# Reading an antibody interface on the Act acyl carrier protein

The surface this antibody covers on the actinomycete Act minimal PKS acyl carrier protein is made of helices and connecting loops, with arginines and hydrophobic residues set among many acidic side chains. All structures here are predicted, and every statement about binding is computed from them rather than measured.

Target sequence: MRLTQADLVRAIRAAAGDSELADLDGDILELRFDELGYDSLALLEVAATLRRTHGITVPEDAVVELGTPAELLRFVNEGVR

Starting antibody variable domains: VH: EVQLVQSGAEVKKPGESLKISCKGSGYTSTIGRIGWVRQMPGKGLEWMGMIVAKPDSVYYSEKFKVQVTISADKSISTAYLQWSSLKASDTAMYYCARPKSGWSTERAYWGQGTLVTVSS VL: DIVMTQTPLSLSVTPGQPASISCRSSQSLLRRGGKTYLHWYLQKPGQSPQLLIYEASNRASGVPDRFSGSGSGTDFTLKISRVEAEDVGVYYCMQTLHNTGTFGQGTKVEIK

Antibody residues carry HC (heavy chain) or LC (light chain), and residues without either belong to the target. Numbering is sequential along each chain. Each variant is compared with the parent, the best design so far.

## 1. What do HC Gly102Asp and LC Tyr37Trp do together?

The variant is predicted to bind far more weakly. In the parent, HC Gly102 in CDR-H3 hydrogen-bonds through its backbone to Val64 and Glu65, while LC Tyr37 in CDR-L1 rests against Arg32. The variant has no reliable placement. An aspartate might crowd this close approach and repel Glu65, but its effect cannot be separated from the tryptophan's.

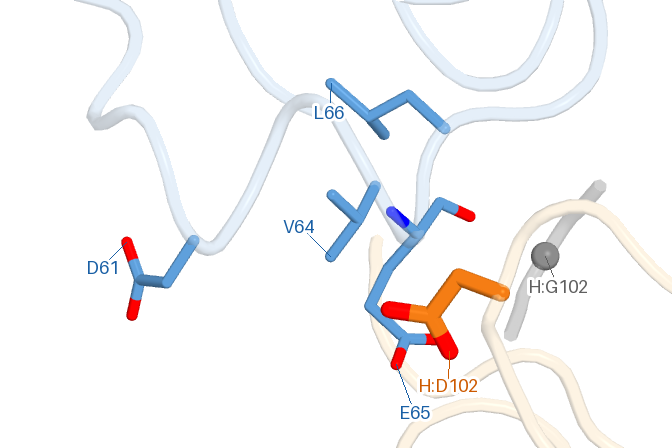
HC Gly102Asp laid onto the parent's pose, with the old side chain gray, the new one orange, and target Asp61, Val64, Glu65 and Leu66 blue. In every panel, a dashed line is a polar contact in that particular model; the description keeps to bonds found in a majority of the models.

## 2. How does HC Ser101His fare with LC Arg32Ile?

The pair is predicted to impair binding. HC Ser101 only grazes Val64 and Glu65, whereas LC Arg32 lies against Glu35 and hydrogen-bonds to the Leu21 backbone. An isoleucine side chain cannot donate that bond, a plausible cost, although the variant's own contacts are uncertain.

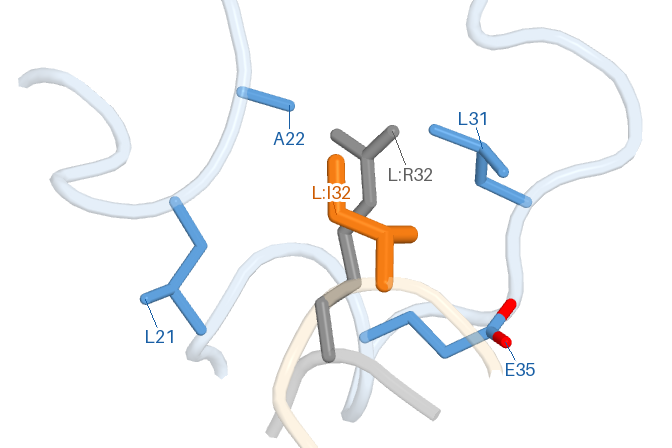
LC Arg32Ile with target Leu21, Ala22, Leu31 and Glu35.

## 3. What follows from HC Ile31Arg and HC Pro55Ser?

By the model, this variant is much less likely to bind. HC Ile31 in CDR-H1 sits against Glu65, Leu66 and Phe75, while HC Pro55 makes no lasting contact. Arginine may suit that partly oily patch poorly, but no dependable pose emerges to check this.

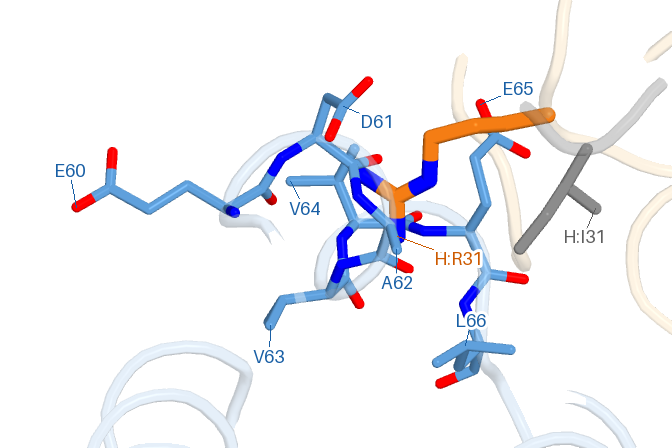
HC Ile31Arg laid onto the parent's pose, beside target Glu60 through Leu66.

## 4. And HC Pro55Val alone?

This edit is predicted to improve binding and is carried forward. Unlike the proline, valine at this CDR-H2 position nestles against Glu71, Arg74 and Phe75, and its backbone hydrogen-bonds to Arg74. Neighbouring HC Lys54 gains a salt bridge to Asp61. The added packing, perhaps helped by a freer backbone, appears to outweigh hydrogen bonds lost elsewhere.

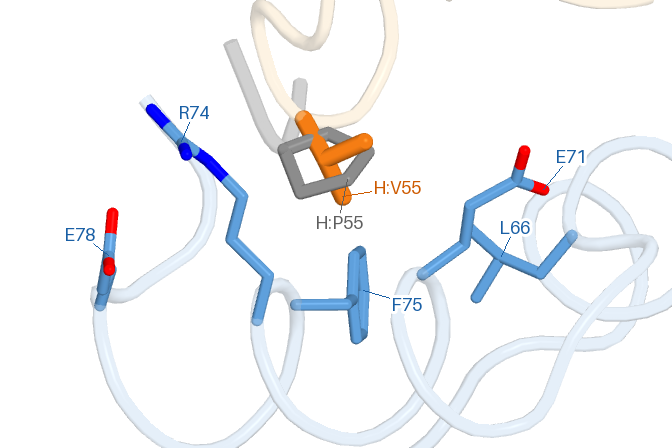
HC Pro55Val with target Leu66, Glu71, Arg74 and Phe75.

## 5. What does HC Tyr59Leu change?

The modelled interaction gets much weaker. In the parent, HC Tyr59 hydrogen-bonds to Glu71, while the variant finds no convincing pose. Leucine has neither the hydroxyl nor the ring, so polar reach toward Glu71 probably matters here.

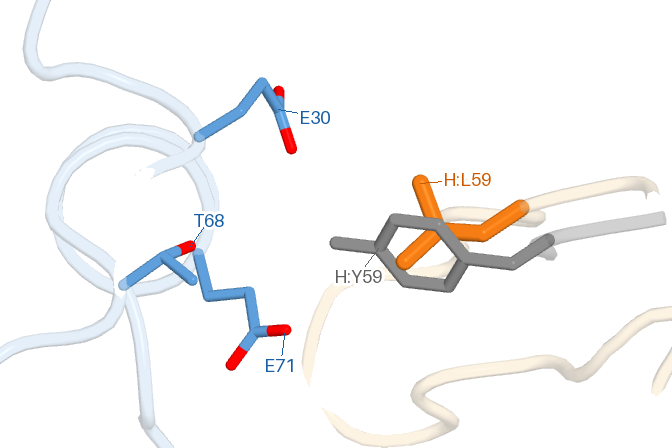
HC Tyr59Leu with target Glu30, Thr68 and Glu71.

## 6. How does the interface respond to HC Ser104Val?

Predicted binding is about the same, and the parent stays. Serine and valine both merely brush Arg32, which suggests that this CDR-H3 side chain lies too far out for the swap to matter.

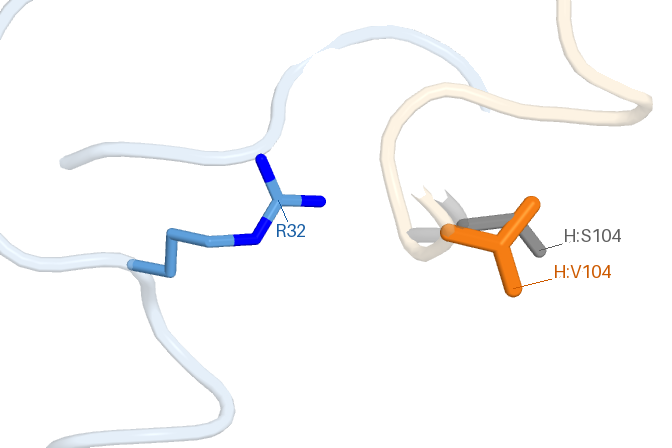
HC Ser104Val beside target Arg32.

## 7. What happens with LC Gly33Asn?

The variant is predicted to bind more tightly and becomes the parent. The glycine in CDR-L1 only skims Leu21, Asp34 and Glu35. Asparagine settles against both acidic residues and hydrogen-bonds to Asp34. Its amide is a natural donor to a carboxylate, which likely explains the gain.

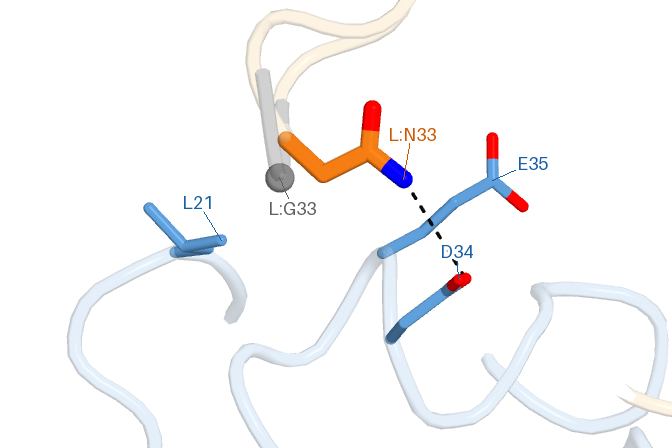
LC Gly33Asn with target Leu21, Asp34 and Glu35.

## 8. Where do HC Arg33Phe and LC Tyr37Asn lead?

They are predicted to impair binding severely. HC Arg33 in CDR-H1 forms a salt bridge with Glu71 and a hydrogen bond to the Glu65 backbone, and a phenylalanine side chain can supply neither. The LC edit removes the ring lying against Arg32. Either loss could contribute, and the variant cannot be placed reliably.

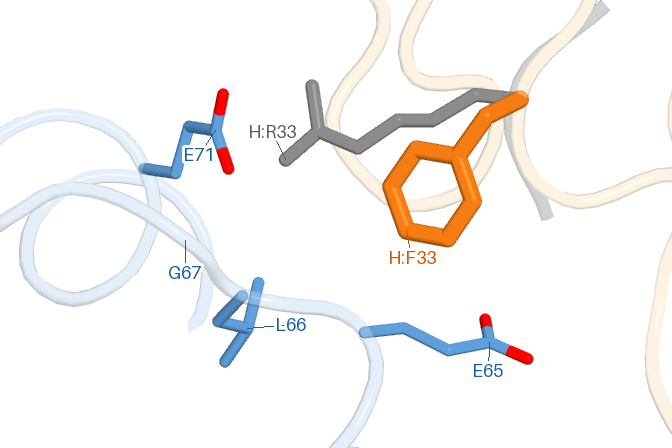
HC Arg33Phe with target Glu65, Leu66, Gly67 and Glu71.

## 9. What comes of HC Gly32Arg with HC Trp103Phe?

The design is predicted to bind far worse. HC Trp103 in CDR-H3 fits among Phe33, Asp34, Tyr38, Asp39, Ser40, Leu43 and Val64, and hydrogen-bonds to the Val63 backbone. The smaller phenylalanine loses that bond and the packing with Phe33, Asp34 and Tyr38. HC Arg32 gains a salt bridge to Glu65, which the glycine hardly reaches, but this does not rescue the pair.

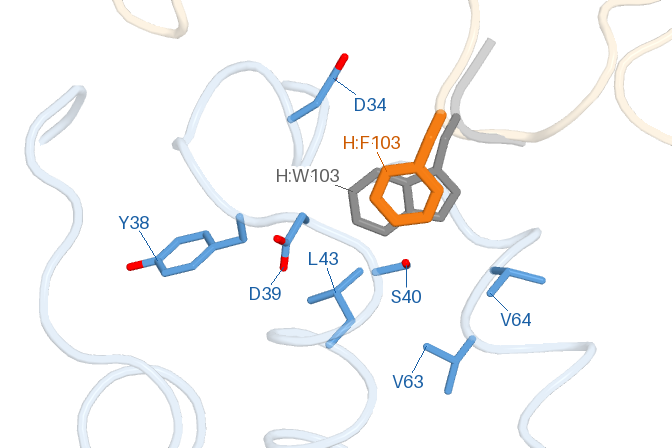
HC Trp103Phe with target Asp34, Tyr38, Ser40, Leu43 and Val63.

## 10. What about HC Trp103Glu on its own?

This variant is predicted to bind far more weakly. Glutamate touches and hydrogen-bonds to Ser40 but gives up the rest of the tryptophan's pocket. As a single edit, it shows that this position matters in the model. A pocket lined with hydrophobic and acidic residues is presumably a poor home for a negative charge.

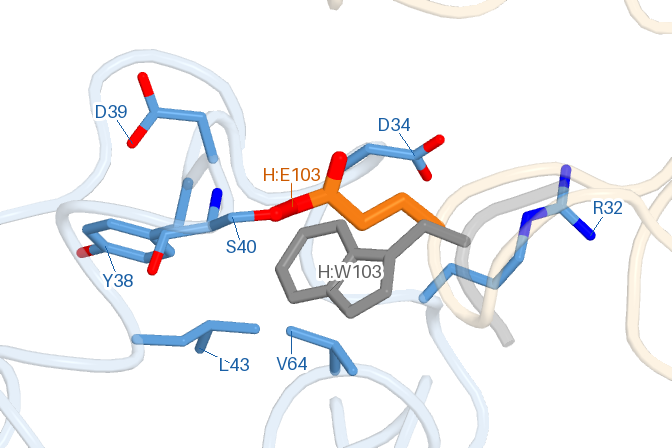
HC Trp103Glu with target Asp34, Tyr38, Asp39, Ser40 and Leu43.

## 11. How do HC Lys54Leu and HC Ser57Leu compare with the parent?

The modelled interaction gets stronger, and both edits are kept. HC Leu54 gives up the lysine's salt bridge to Asp61 and lies against Ala62, Leu66 and Phe75. HC Leu57 leans on Arg74, which the serine scarcely meets. Covering nonpolar surface seems worth more here than the charge pair, though neither edit can take sole credit and new backbone hydrogen bonds also appear elsewhere.

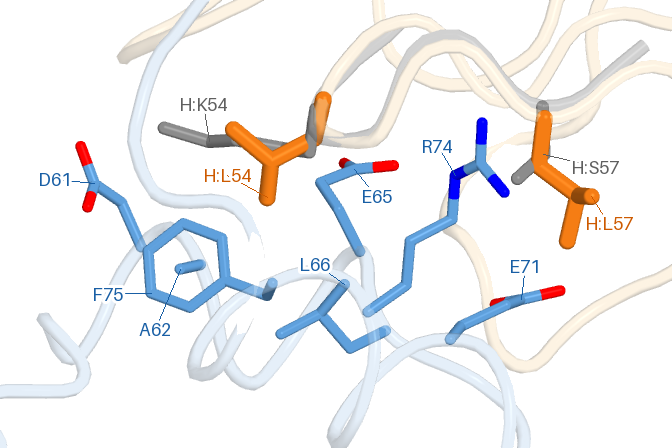
HC Lys54Leu and HC Ser57Leu with target Asp61, Ala62, Leu66, Arg74 and Phe75.

## 12. What is the effect of HC Trp103Gln with LC Tyr37Asn?

The model finds this variant less likely to bind. Glutamine keeps a hydrogen bond that the parent's tryptophan makes to the Leu66 backbone, but none of its packing. LC Asn37 loses the tyrosine's contact with Arg32, and the salt bridge from LC Lys35 to Asp34 also goes. Removing either ring may be responsible.

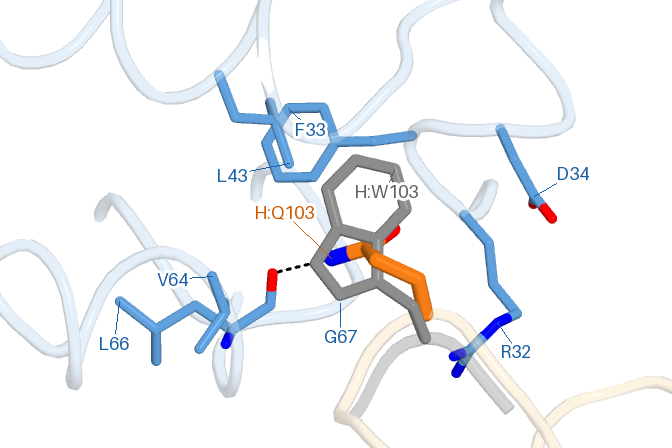
HC Trp103Gln with target Phe33, Asp34, Leu43, Val64 and Leu66.

## 13. What do HC Leu54Met and HC Val55Ile bring?

The variant is predicted to bind better and takes over as the parent. Methionine keeps the leucine's contacts and also reaches Asp61. Isoleucine retains the valine's hold on Arg74 and Phe75 while adding Leu66 and Glu71. Together, the slightly longer side chains appear to cover this patch more fully.

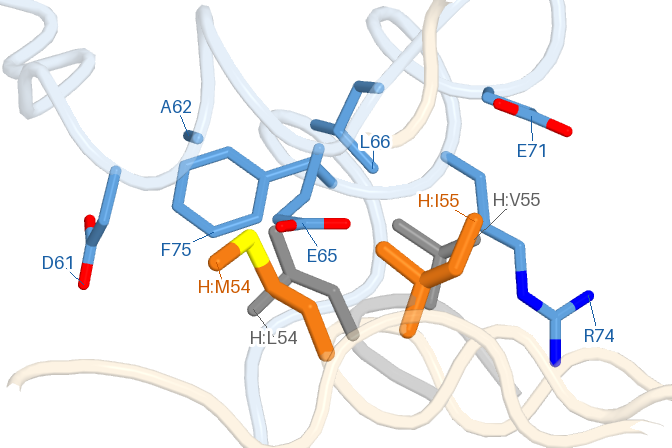
HC Leu54Met and HC Val55Ile with target Asp61, Leu66, Glu71, Arg74 and Phe75.

## 14. How does LC Asn33Phe turn out?

It is predicted to impair binding. The ring lies against Leu21 and Gly37, abandoning the asparagine's contacts with Asp34 and Glu35. Next door, LC Arg32 loses its hydrogen bond to Leu21 and its packing with Glu35. A compact hydrogen-bond donor seems to suit this acidic edge better than aromatic bulk.

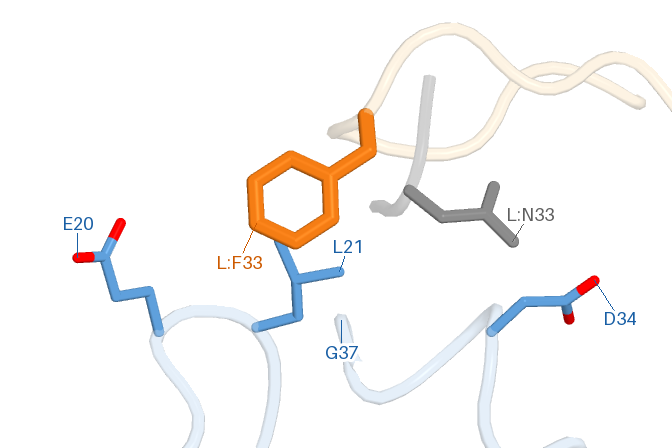
LC Asn33Phe, with the parent laid onto the new pose, near target Glu20, Leu21, Asp34 and Gly37.

## 15. What if HC Tyr59Arg is paired with HC Trp103Asn?

The modelled interaction gets far weaker. HC Arg59 replaces the tyrosine's hydrogen bond with salt bridges to Glu30 and Glu71. HC Asn103, however, makes only glancing contact with Asp34, Val64 and Gly67. The vacated tryptophan pocket is the likelier cause, although the arginine is not tested alone.

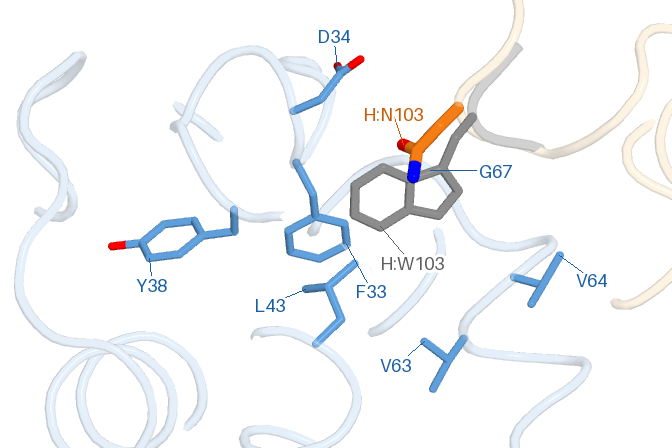
HC Trp103Asn with target Phe33, Asp34, Tyr38, Leu43 and Val64.

## 16. How do HC Arg33Tyr and HC Ser101Asp fare?

The pair is predicted to bind much worse. Tyrosine touches Glu65 and hydrogen-bonds to Glu71, but cannot replace the arginine's salt bridge. HC Asp101 loses even the serine's light contact, and adjacent HC Gly102 loses its backbone bonds to Val64 and Glu65. Both edits make the antibody more negative near acidic residues, which may add to the cost.

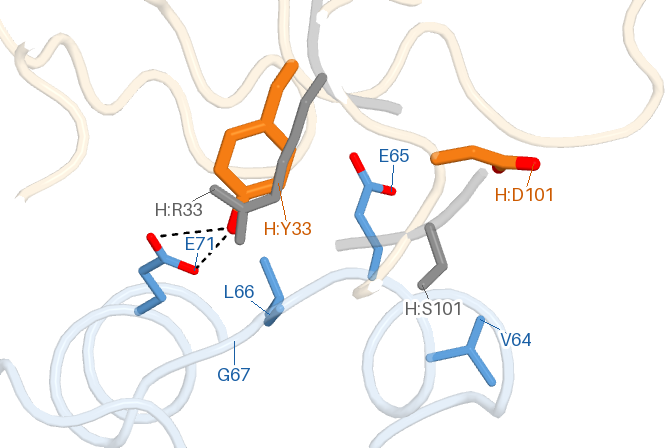
HC Arg33Tyr and HC Ser101Asp with target Val64, Glu65 and Glu71.

## 17. What results from HC Arg33Glu with LC Leu97Tyr?

By the model, binding becomes far less likely. The salt bridge to Glu71 gives way to two negative charges close together, which should repel. In CDR-L3, LC Tyr97 also loses the backbone hydrogen bond that the leucine makes to Arg32, so the charge reversal may not act alone.

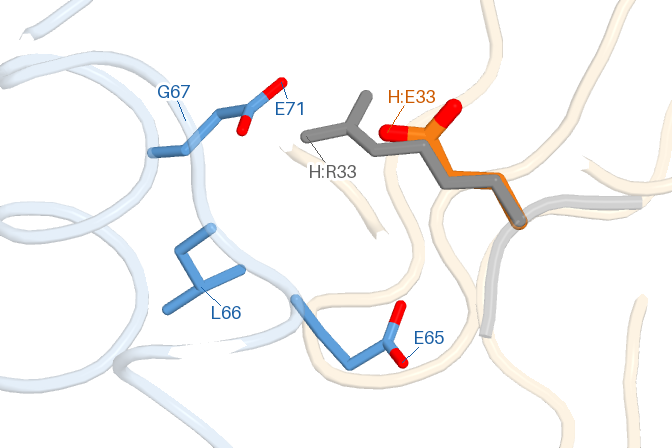
HC Arg33Glu with target Glu65, Leu66, Gly67 and Glu71.

## 18. What happens with HC Met54Asn and LC Thr96Ser?

The variant is predicted to bind much more weakly. Asparagine still touches Phe75 but loses the methionine's contacts with Asp61, Ala62 and Leu66. LC Ser96 preserves the threonine's backbone bond to Arg32, so the contacts point toward the shorter, polar HC side chain, without proving it responsible.

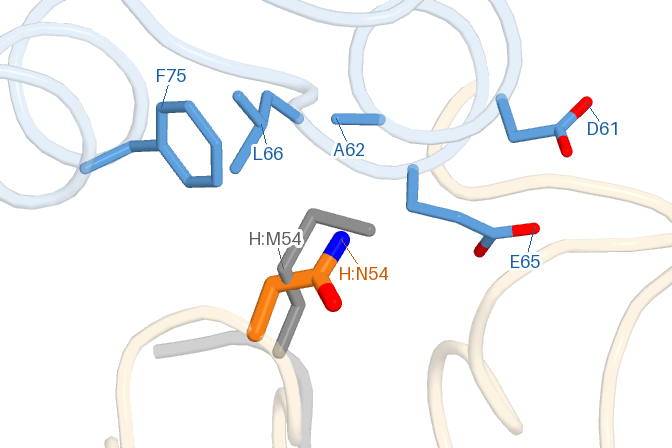
HC Met54Asn with target Asp61, Ala62, Leu66 and Phe75.

## What this target wants from a binder

The best design is variant 13, which is predicted to bind far better than the start. Relative to the start, it carries HC Lys54Met, HC Pro55Ile, HC Ser57Leu and LC Gly33Asn.

Its sequence: VH: EVQLVQSGAEVKKPGESLKISCKGSGYTSTIGRIGWVRQMPGKGLEWMGMIVAMIDLVYYSEKFKVQVTISADKSISTAYLQWSSLKASDTAMYYCARPKSGWSTERAYWGQGTLVTVSS VL: DIVMTQTPLSLSVTPGQPASISCRSSQSLLRRNGKTYLHWYLQKPGQSPQLLIYEASNRASGVPDRFSGSGSGTDFTLKISRVEAEDVGVYYCMQTLHNTGTFGQGTKVEIK

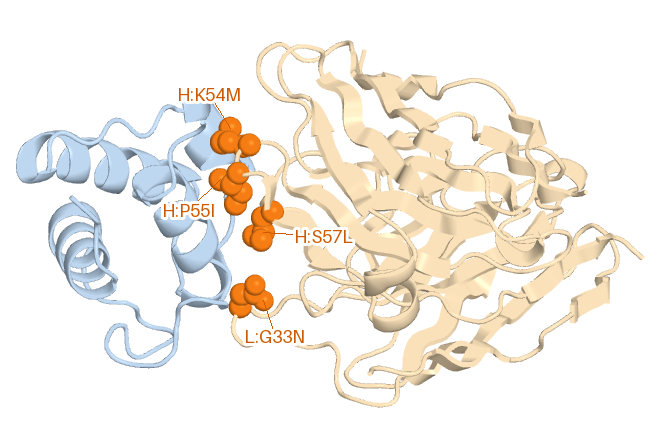
The whole final complex, with the target pale blue, the antibody pale orange, and side chains that differ from the start as orange spheres.

The predictions favor a large aromatic anchor, HC Trp103, in the pocket around Phe33, Tyr38 and Leu43, with small HC Gly102 beside it bonding to Val64 and Glu65. In CDR-H2 they favor nonpolar side chains: HC Met54 and HC Ile55 over Leu66 and Phe75, and HC Leu57 along Arg74.

Around these patches they favor well-placed donors and positive charges. HC Arg33 and HC Tyr59 meet Glu71, while LC Asn33 and its basic neighbours meet Asp34 and Glu35. The ring of LC Tyr37 covers target Arg32. Several of these preferences, including those for HC Arg33 and LC Tyr37, rest only on paired edits.

The predictions argue against shrinking the tryptophan, putting short polar residues on the Leu66 and Phe75 patch, replacing LC Asn33 with a bulky ring, or adding negative charge near Glu65 and Glu71. In these variants, a new salt bridge elsewhere never makes up for losing the tryptophan's packing.